Student: A tyrosine near the target's C-terminus lies against two helices of a 69-residue minibinder. The target is crotonobetainyl-CoA:carnitine CoA-transferase from an unclassified Mesorhizobium.

Its sequence is: MHDEYDLQRFVSAQDPVYDDALAILRQGMMCTPYMEFIFPRLATRRSGTAPEPYSITSLDEASAYLSFPILGGRYRECVGTLQRLSGLSARAVFGEVDAKKLHASLTLFSEASNDEFLLETIFDVWFDGLLDEETMNDLYLIS

The starting binder is: SAEELSEEEVEEITSAFVDMIEALLEEGYDLATIYERAIAFARQFPPMYKYLSRLAAKILKEARRARRQ

A model of the two together, with the target as the first chain:
């Protein structure tokens, strides 16, 4: 299979640690050491340098990620785990930094999906129904 | 100060919002411009901001798919 976006980089990063990351999430904690490749986010444009290794550069890449069998399966498994954890708020449960990272990742992949129930409803559980405005703005500017 | 909105007002505002987005889409505006205007509209009605912003994202997601065909 042609891997136009080099999505294999995510598989390689995840394979040695995925079971540990999932176990951390099941305990109601954020997988802080692994956030960058378990919950990838849209590339930022502020540095003016090459994108970070595990950043996503377009909606097409994010859609390809969700369609890549092992990556899409893992992403949905992690989100389903978070959905079951129910808490006060993402900031209260996971801390401000990890909550912001999670919010951005979920917003990106929700936009890349075809109205998937799991990816649509997670915002009600953790983010008061709000999308990450910064990620939405960046996506429509294709930055 | 913020006022509570009646069901009739919610319906009228929602209809005007959707009509604006659809008109801009029909006129060929790019999605970034339409999203910016949708958010500006939604900010005028704070009690509806969450609802309108999610509605805009949904409409524009569908429009993006249609334009890529």

How do they meet?

Tutor: Every structure and binding effect here is a computer prediction, not a measurement. That tyrosine, target Tyr140, touches binder Leu31, Ala32 and Tyr35 on helix 2 and Leu60 on helix 3. Binder Arg43, Lys50, Arg54, Lys61 and Arg68 pair with target Glu133, Asp128, Glu120, Asp115 and Asp60, respectively. Substitutions are always in the binder, and any residue numbered above 69 is the target's. Each round starts from the best design so far, the parent sequence, and is compared with it.

Student: How does Tyr35His/Arg64Glu affect the favourability of binding?

Tutor: It is predicted to drop sharply. In the parent sequence, Tyr35 rests against Met136 and Tyr140, and Arg64 against target Leu59. The variant has no reliable placement, so the smaller ring and the reversed charge are both suspects.

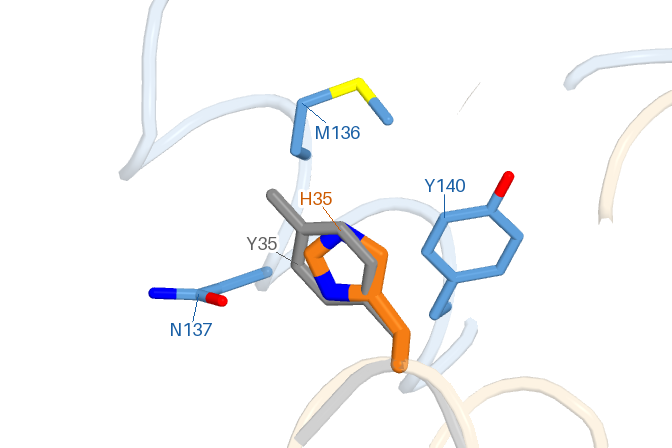
Tyr35His, overlaid on the parent pose near target Met136, Asn137 and Tyr140, with the old side chain gray, the new one orange and target residues blue. Each close-up shows one of several predicted models, with close polar atoms joined by dashes; the text goes by what most predictions agree on, which may be fewer bonds.

Student: How would Arg54Ser/Arg65Leu change the interaction?

Tutor: It would be expected to weaken it. Arg54 pairs with Glu120 and hydrogen-bonds to the target backbone, while binder Arg65 bonds to Ser113 and Asn114. The new pose is uncertain, but serine probably lacks the reach, and leucine's side chain cannot hydrogen-bond.

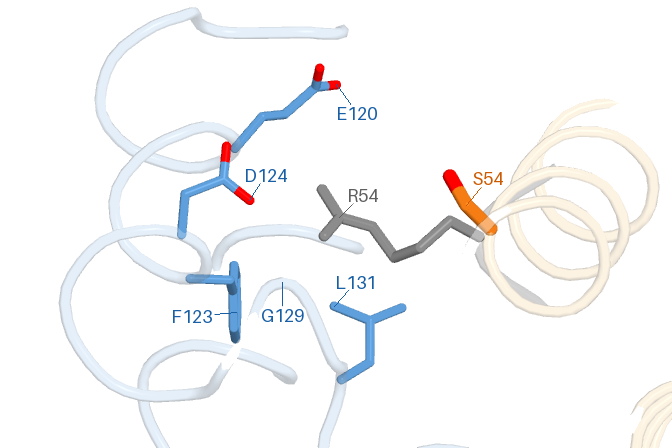
Arg54Ser beside target Glu120, Gly129 and Leu131.

Student: Is the interaction likely to be reinforced by Tyr35Phe/Ile39His/Lys58Asn?

Tutor: No, the prediction is that it is undermined. Phenylalanine keeps the ring of Tyr35 without its hydroxyl, while Ile39 and Lys58 only graze Glu133 and Asp115 to begin with. With no dependable pose, the cause stays open.

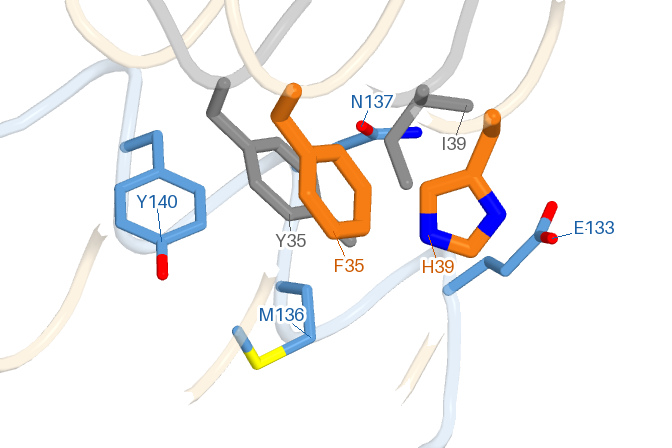
Tyr35Phe/Ile39His near target Glu133, Met136, Asn137 and Tyr140.

Student: Should I expect Ala32Lys/Glu36Phe to leave binding intact, or change it?

Tutor: Expect a change for the better. Lys32 keeps alanine's contacts with Tyr140 and Leu141. Glu36 has no lasting partner, whereas Phe36 lies against Asn137, Tyr140 and Leu141. Hydrogen bonds also appear from binder Tyr35 to Asn137 and binder Arg64 to Tyr140. Covering this largely nonpolar patch plausibly helps, though neither substitution is tested alone. Both join the parent sequence.

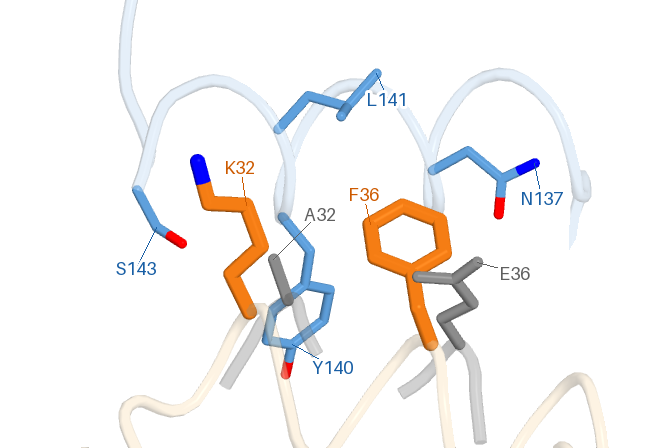
Ala32Lys/Glu36Phe beside target Asn137, Tyr140 and Leu141.

Student: Tell me whether Tyr35Phe/Arg43Leu/Lys61His affects binding.

Tutor: It seems to: modelled binding weakens greatly. No convincing pose emerges, but the substitutions remove the hydroxyl that bonds to Asn137 and the charges that pair with Glu133 and, in this parent sequence, Glu120.

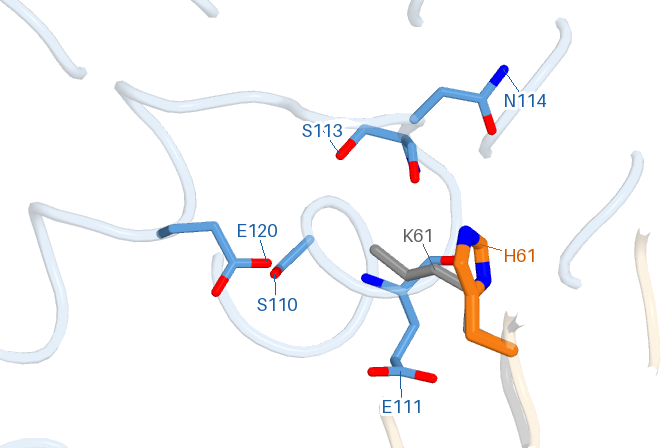
Lys61His, overlaid on the parent pose near target Ser110, Glu111, Ser113 and Glu120.

Student: Does Tyr35Arg/Arg54Gln/Leu60Lys tend to improve or spoil binding?

Tutor: It is predicted to spoil it badly. Tyr35 and Leu60 both touch Tyr140, and Arg54 pairs with Glu120 and Asp124. The variant cannot be placed reliably; perhaps it adds charge where nonpolar contact suits, and removes it beside the acids.

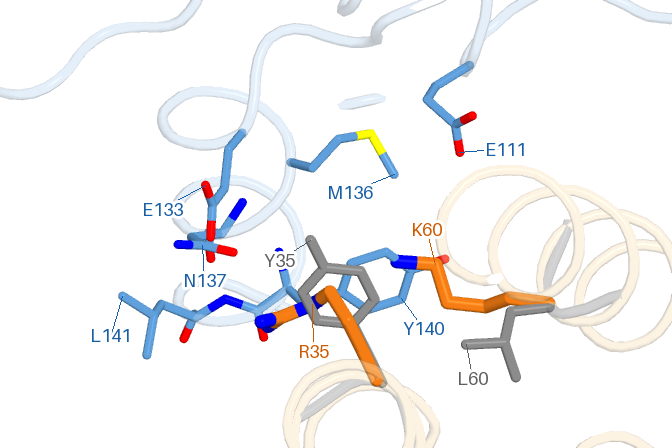
Tyr35Arg/Leu60Lys, overlaid on the parent pose near target Glu111, Met136, Asn137 and Tyr140.

Student: What does Phe36Lys/Lys50Glu do to the favourability of binding?

Tutor: The computed favourability falls steeply. The ring covering Asn137, Tyr140 and Leu141 is gone, and an acid replaces the lysine paired with Asp128. Repulsion is plausible, though there is no trustworthy pose to show it.

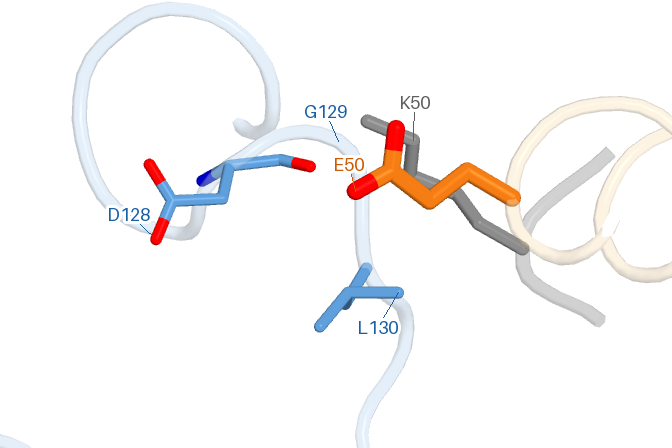
Lys50Glu beside target Asp128, Gly129 and Leu130.

Student: How would Leu31Met/Arg54Tyr alter the interaction?

Tutor: It would weaken it considerably, by prediction. Leu31 borders Tyr140, and Arg54 bridges to Glu120 and Asp124, which neutral tyrosine cannot do. The new arrangement is unresolved, and methionine may share the blame.

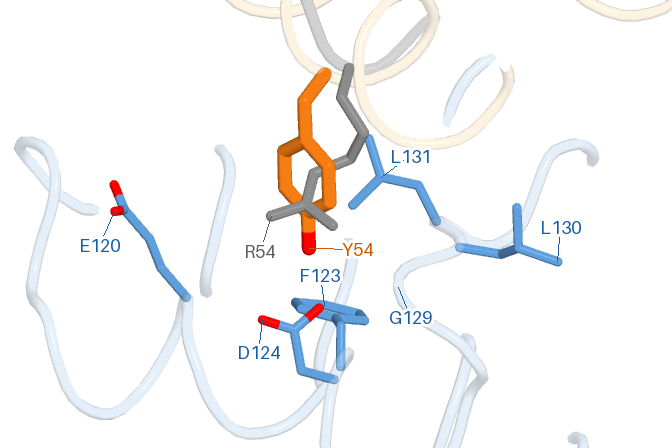
Arg54Tyr near target Glu120, Asp124, Gly129 and Leu131.

Student: Is Lys32Leu/Leu60Met likely to reinforce the interaction?

Tutor: No, it is expected to undermine it severely. Both new side chains keep the old partners, yet binder Tyr35 loses Asn137 and binder Phe36 loses Leu141. Different shapes around Tyr140 may nudge those neighbours out of place.

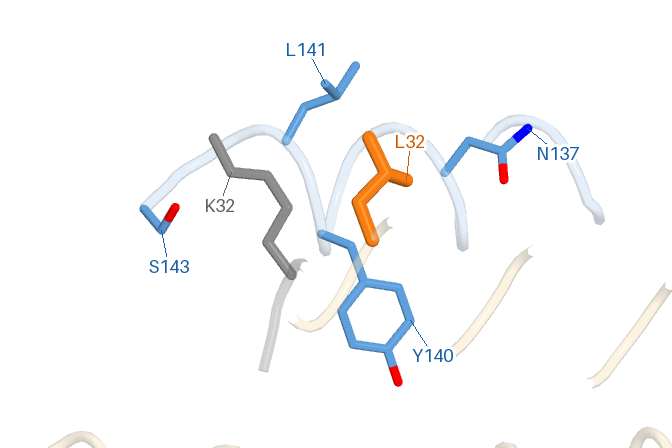
Lys32Leu beside target Tyr140 and Leu141.

Student: Would Lys32Phe/Lys50His leave binding intact?

Tutor: It changes much for the worse in the model. A bulky ring replaces lysine beside Tyr140 and Leu141, and mostly neutral histidine is probably a poor partner for Asp128. No firm pose supports either explanation.

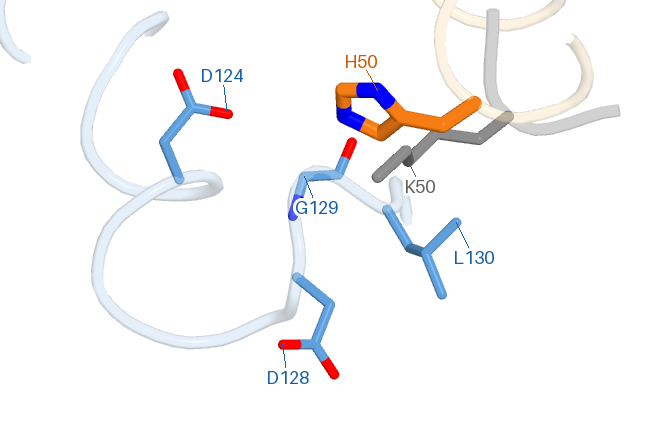
Lys50His near target Asp124, Asp128 and Leu130.

Student: Does Tyr35Arg/Arg43Val affect binding?

Tutor: Apparently so: predicted binding is far weaker. The variant's placement is unclear, but it gives up the ring against Met136, Asn137 and Tyr140, and the charge facing Glu133.

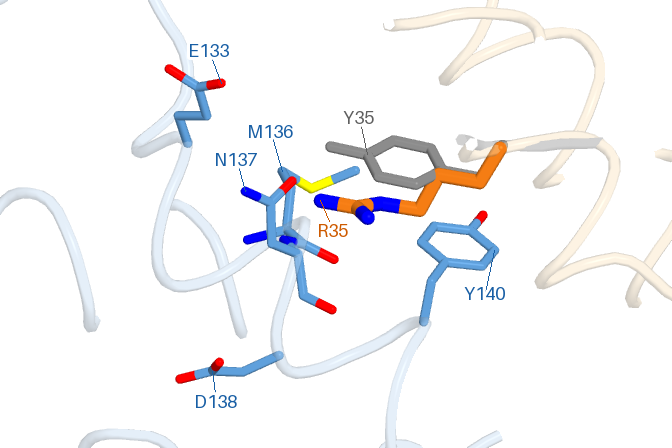
Tyr35Arg, overlaid on the parent pose near target Glu133, Met136, Asn137 and Tyr140.

Student: Does Ile39Met/Glu62Ala improve or spoil binding?

Tutor: It improves it in the prediction. Met39, like isoleucine, only brushes Glu133. Glu62 sits near Asp115, so alanine may relieve repulsion without making a contact itself, although the two effects cannot be separated. Binder Arg54 loses touch with Leu131. Both substitutions are carried forward.

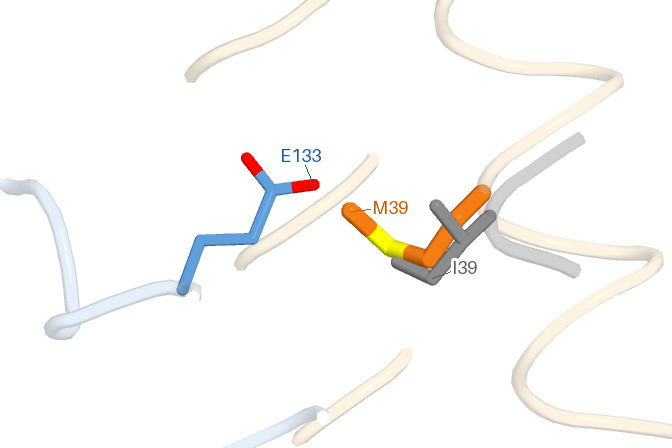
Ile39Met beside target Glu133.

Student: How is the favourability of binding affected by Leu31Ala/Lys32Asn/Arg43Pro?

Tutor: It is computed to go down a long way. Ala31 still touches Tyr140, and Asn32 trades packing for hydrogen bonds to the Tyr140 backbone and Ser143. Pro43 loses the Glu133 salt bridge and may distort helix 2. Contacts gained along helix 3 evidently fail to compensate.

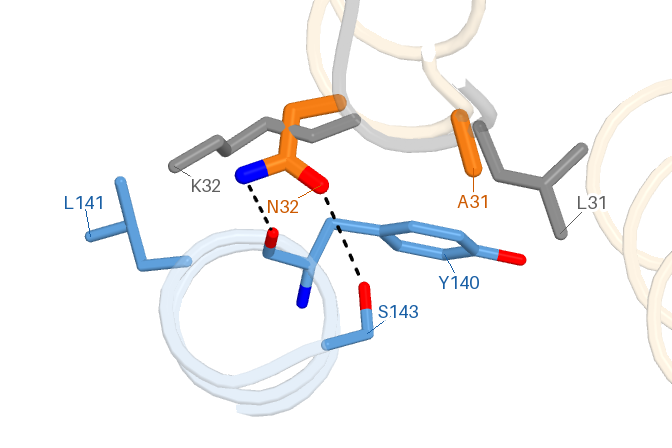
Leu31Ala/Lys32Asn near target Tyr140, Leu141 and Ser143.

Student: How would Arg43Leu/Lys61Arg change the interaction?

Tutor: It would be expected to weaken it greatly. Leu43 loses Glu133. Arg61 forms salt bridges with Glu111, Asp115 and Glu120, but forfeits lysine's bonds to the Ser110 and Ser113 backbone. Binder Tyr35 and Phe36 also leave Asn137. Extra salt bridges need not mean a better fit.

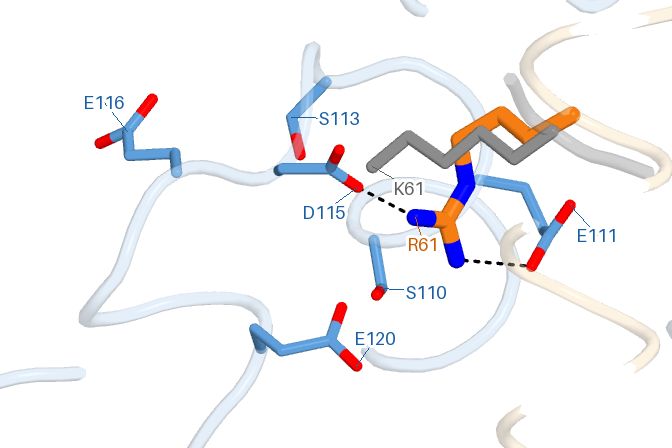
Lys61Arg among target Ser110, Glu111, Ser113, Asp115 and Glu120.

Student: Would Phe36Val/Arg65Glu reinforce the interaction?

Tutor: No, the modelled interaction is heavily undermined. Valine hardly reaches Asn137 and misses Leu141. Glu65 loses arginine's contacts with Ser113, Asn114 and Glu116, possibly because that acidic stretch repels it.

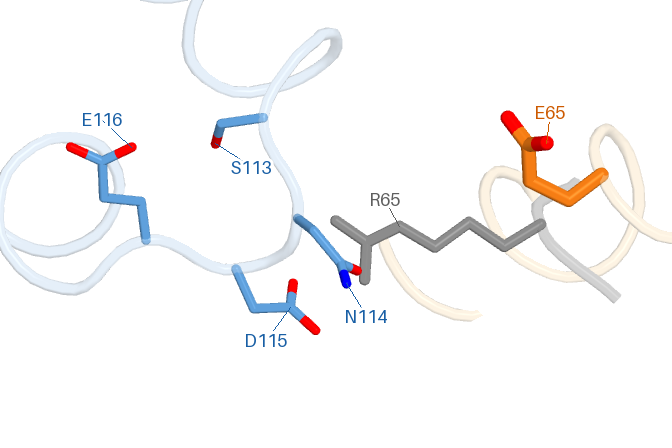
Arg65Glu near target Ser113, Asn114, Asp115 and Glu116.

Student: Should I expect Ser15Glu/Phe45Asn/Arg65Gln to change binding?

Tutor: Yes, for the better, according to the prediction. Gln65 gives up the Glu116 salt bridge but keeps the Ser113 backbone bond and hydrogen-bonds to Asn114. Binder Arg54 regains Leu131, and binder Lys61 pairs with Asp115. Positions 15, on helix 1, and 45, in a loop, make no stable target contact before or after, so the contacts explain this only partly. All three enter the parent sequence.

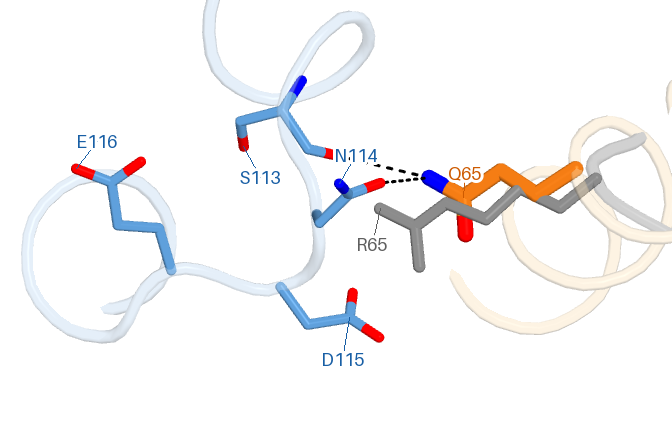
Arg65Gln near target Ser113, Asn114, Asp115 and Glu116.

Student: Tell me whether Lys32Glu/Tyr35Leu/Lys61Arg affects binding.

Tutor: It seems to: computed binding is much weaker. Glu32 only skims Tyr140, Leu35 holds no steady contact, and binder Leu31 loses Tyr140 too, suggesting that this patch loosens. Arg61 again lacks lysine's backbone bonds.

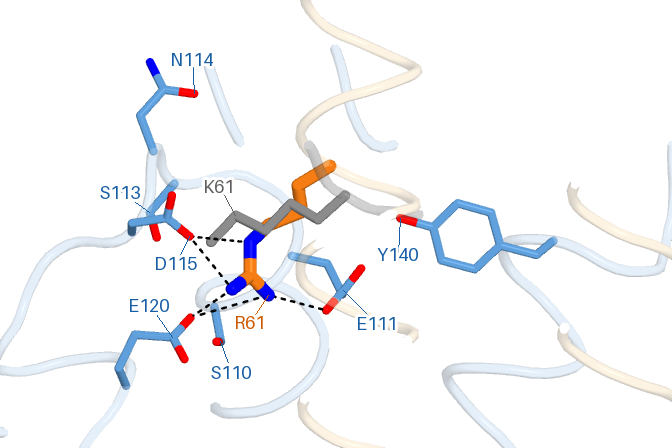
Lys61Arg beside target Ser110, Glu111, Ser113, Asp115 and Glu120.

Student: Does Tyr35Asp/Arg68Asn tend to improve or spoil binding?

Tutor: It is predicted to spoil it severely. Asp35 retains Tyr140 but not Met136 or Asn137, and Asn68 loses the salt bridge to target Asp60. Binder Phe36 and Arg43 also lose contacts, so the disturbance appears to spread along helix 2.

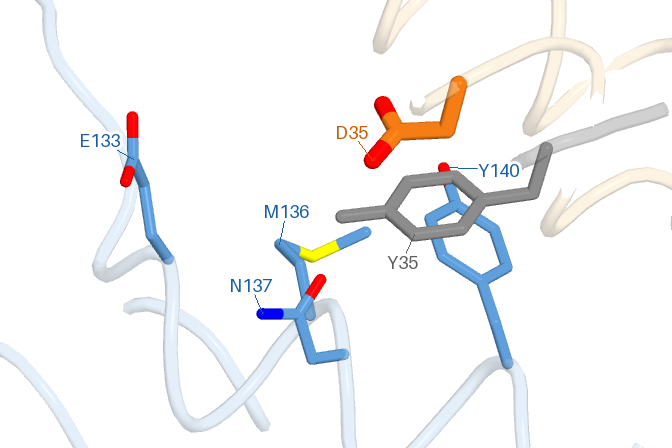
Tyr35Asp near target Glu133, Met136, Asn137 and Tyr140.

Student: What happens to the favourability of binding with Glu4Val/Asp30Ser/Ser53Leu?

Tutor: It drops sharply in the model. None of the original residues steadily touches the target, nor do the new loop residues Val4 and Ser30. Leu53, on helix 3, grazes Glu133, while binder Arg43 loses that partner, Phe36 loses Asn137 and Arg64 loses its bond to Tyr140. Crowding by leucine is possible but unproven.

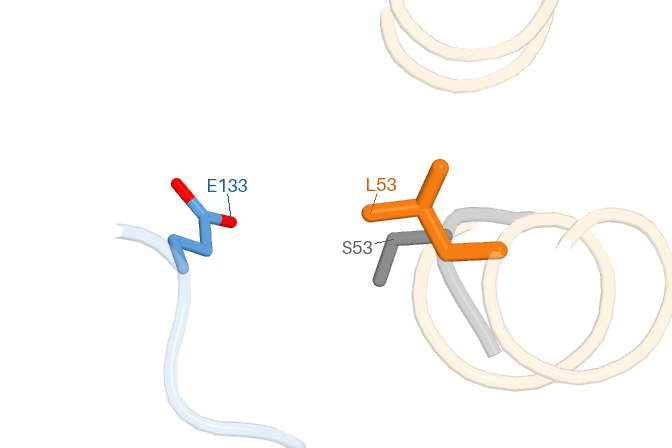
Ser53Leu beside target Glu133.

Student: Which design comes out best overall?

Tutor: The one carrying Ser15Glu/Ala32Lys/Glu36Phe/Ile39Met/Phe45Asn/Glu62Ala/Arg65Gln. It is predicted to bind far better than the start, with a confidently modelled interface.

Its sequence is: SAEELSEEEVEEITEAFVDMIEALLEEGYDLKTIYFRAMAFARQNPPMYKYLSRLAAKILKAARQARRQ

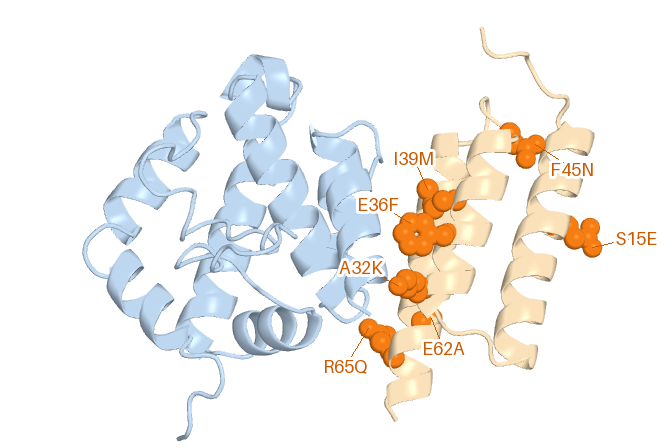
The final complex, with the target pale blue, the binder pale orange and side chains that differ from the start as orange spheres.

Student: What does this target want from a binder?

Tutor: The predictions favour close cover of target Met136, Asn137, Tyr140 and Leu141. The binder supplies it with leucines at 31 and 60, lysine at 32, phenylalanine at 36 and a hydrogen-bonding tyrosine at 35.

Around that patch, they favour positive binder side chains that meet acids and backbone: Arg43 at Glu133, Lys50 at Asp128, Arg54 at the Glu120 and Gly129 backbone, Arg64 at Glu111, and Arg68 at target Asp60. Lysine at binder position 61 combines salt bridges with backbone bonds that arginine misses, and neutral, polar glutamine serves at 65.

They disfavour designs that replace binder Tyr35, shrink Phe36, strip those positive charges or put acids beside target Asp115 and Glu116. Adding nonpolar bulk at binder positions 32 or 53 also accompanies large predicted losses. Since every round changes several residues at once, each single-position preference remains an inference.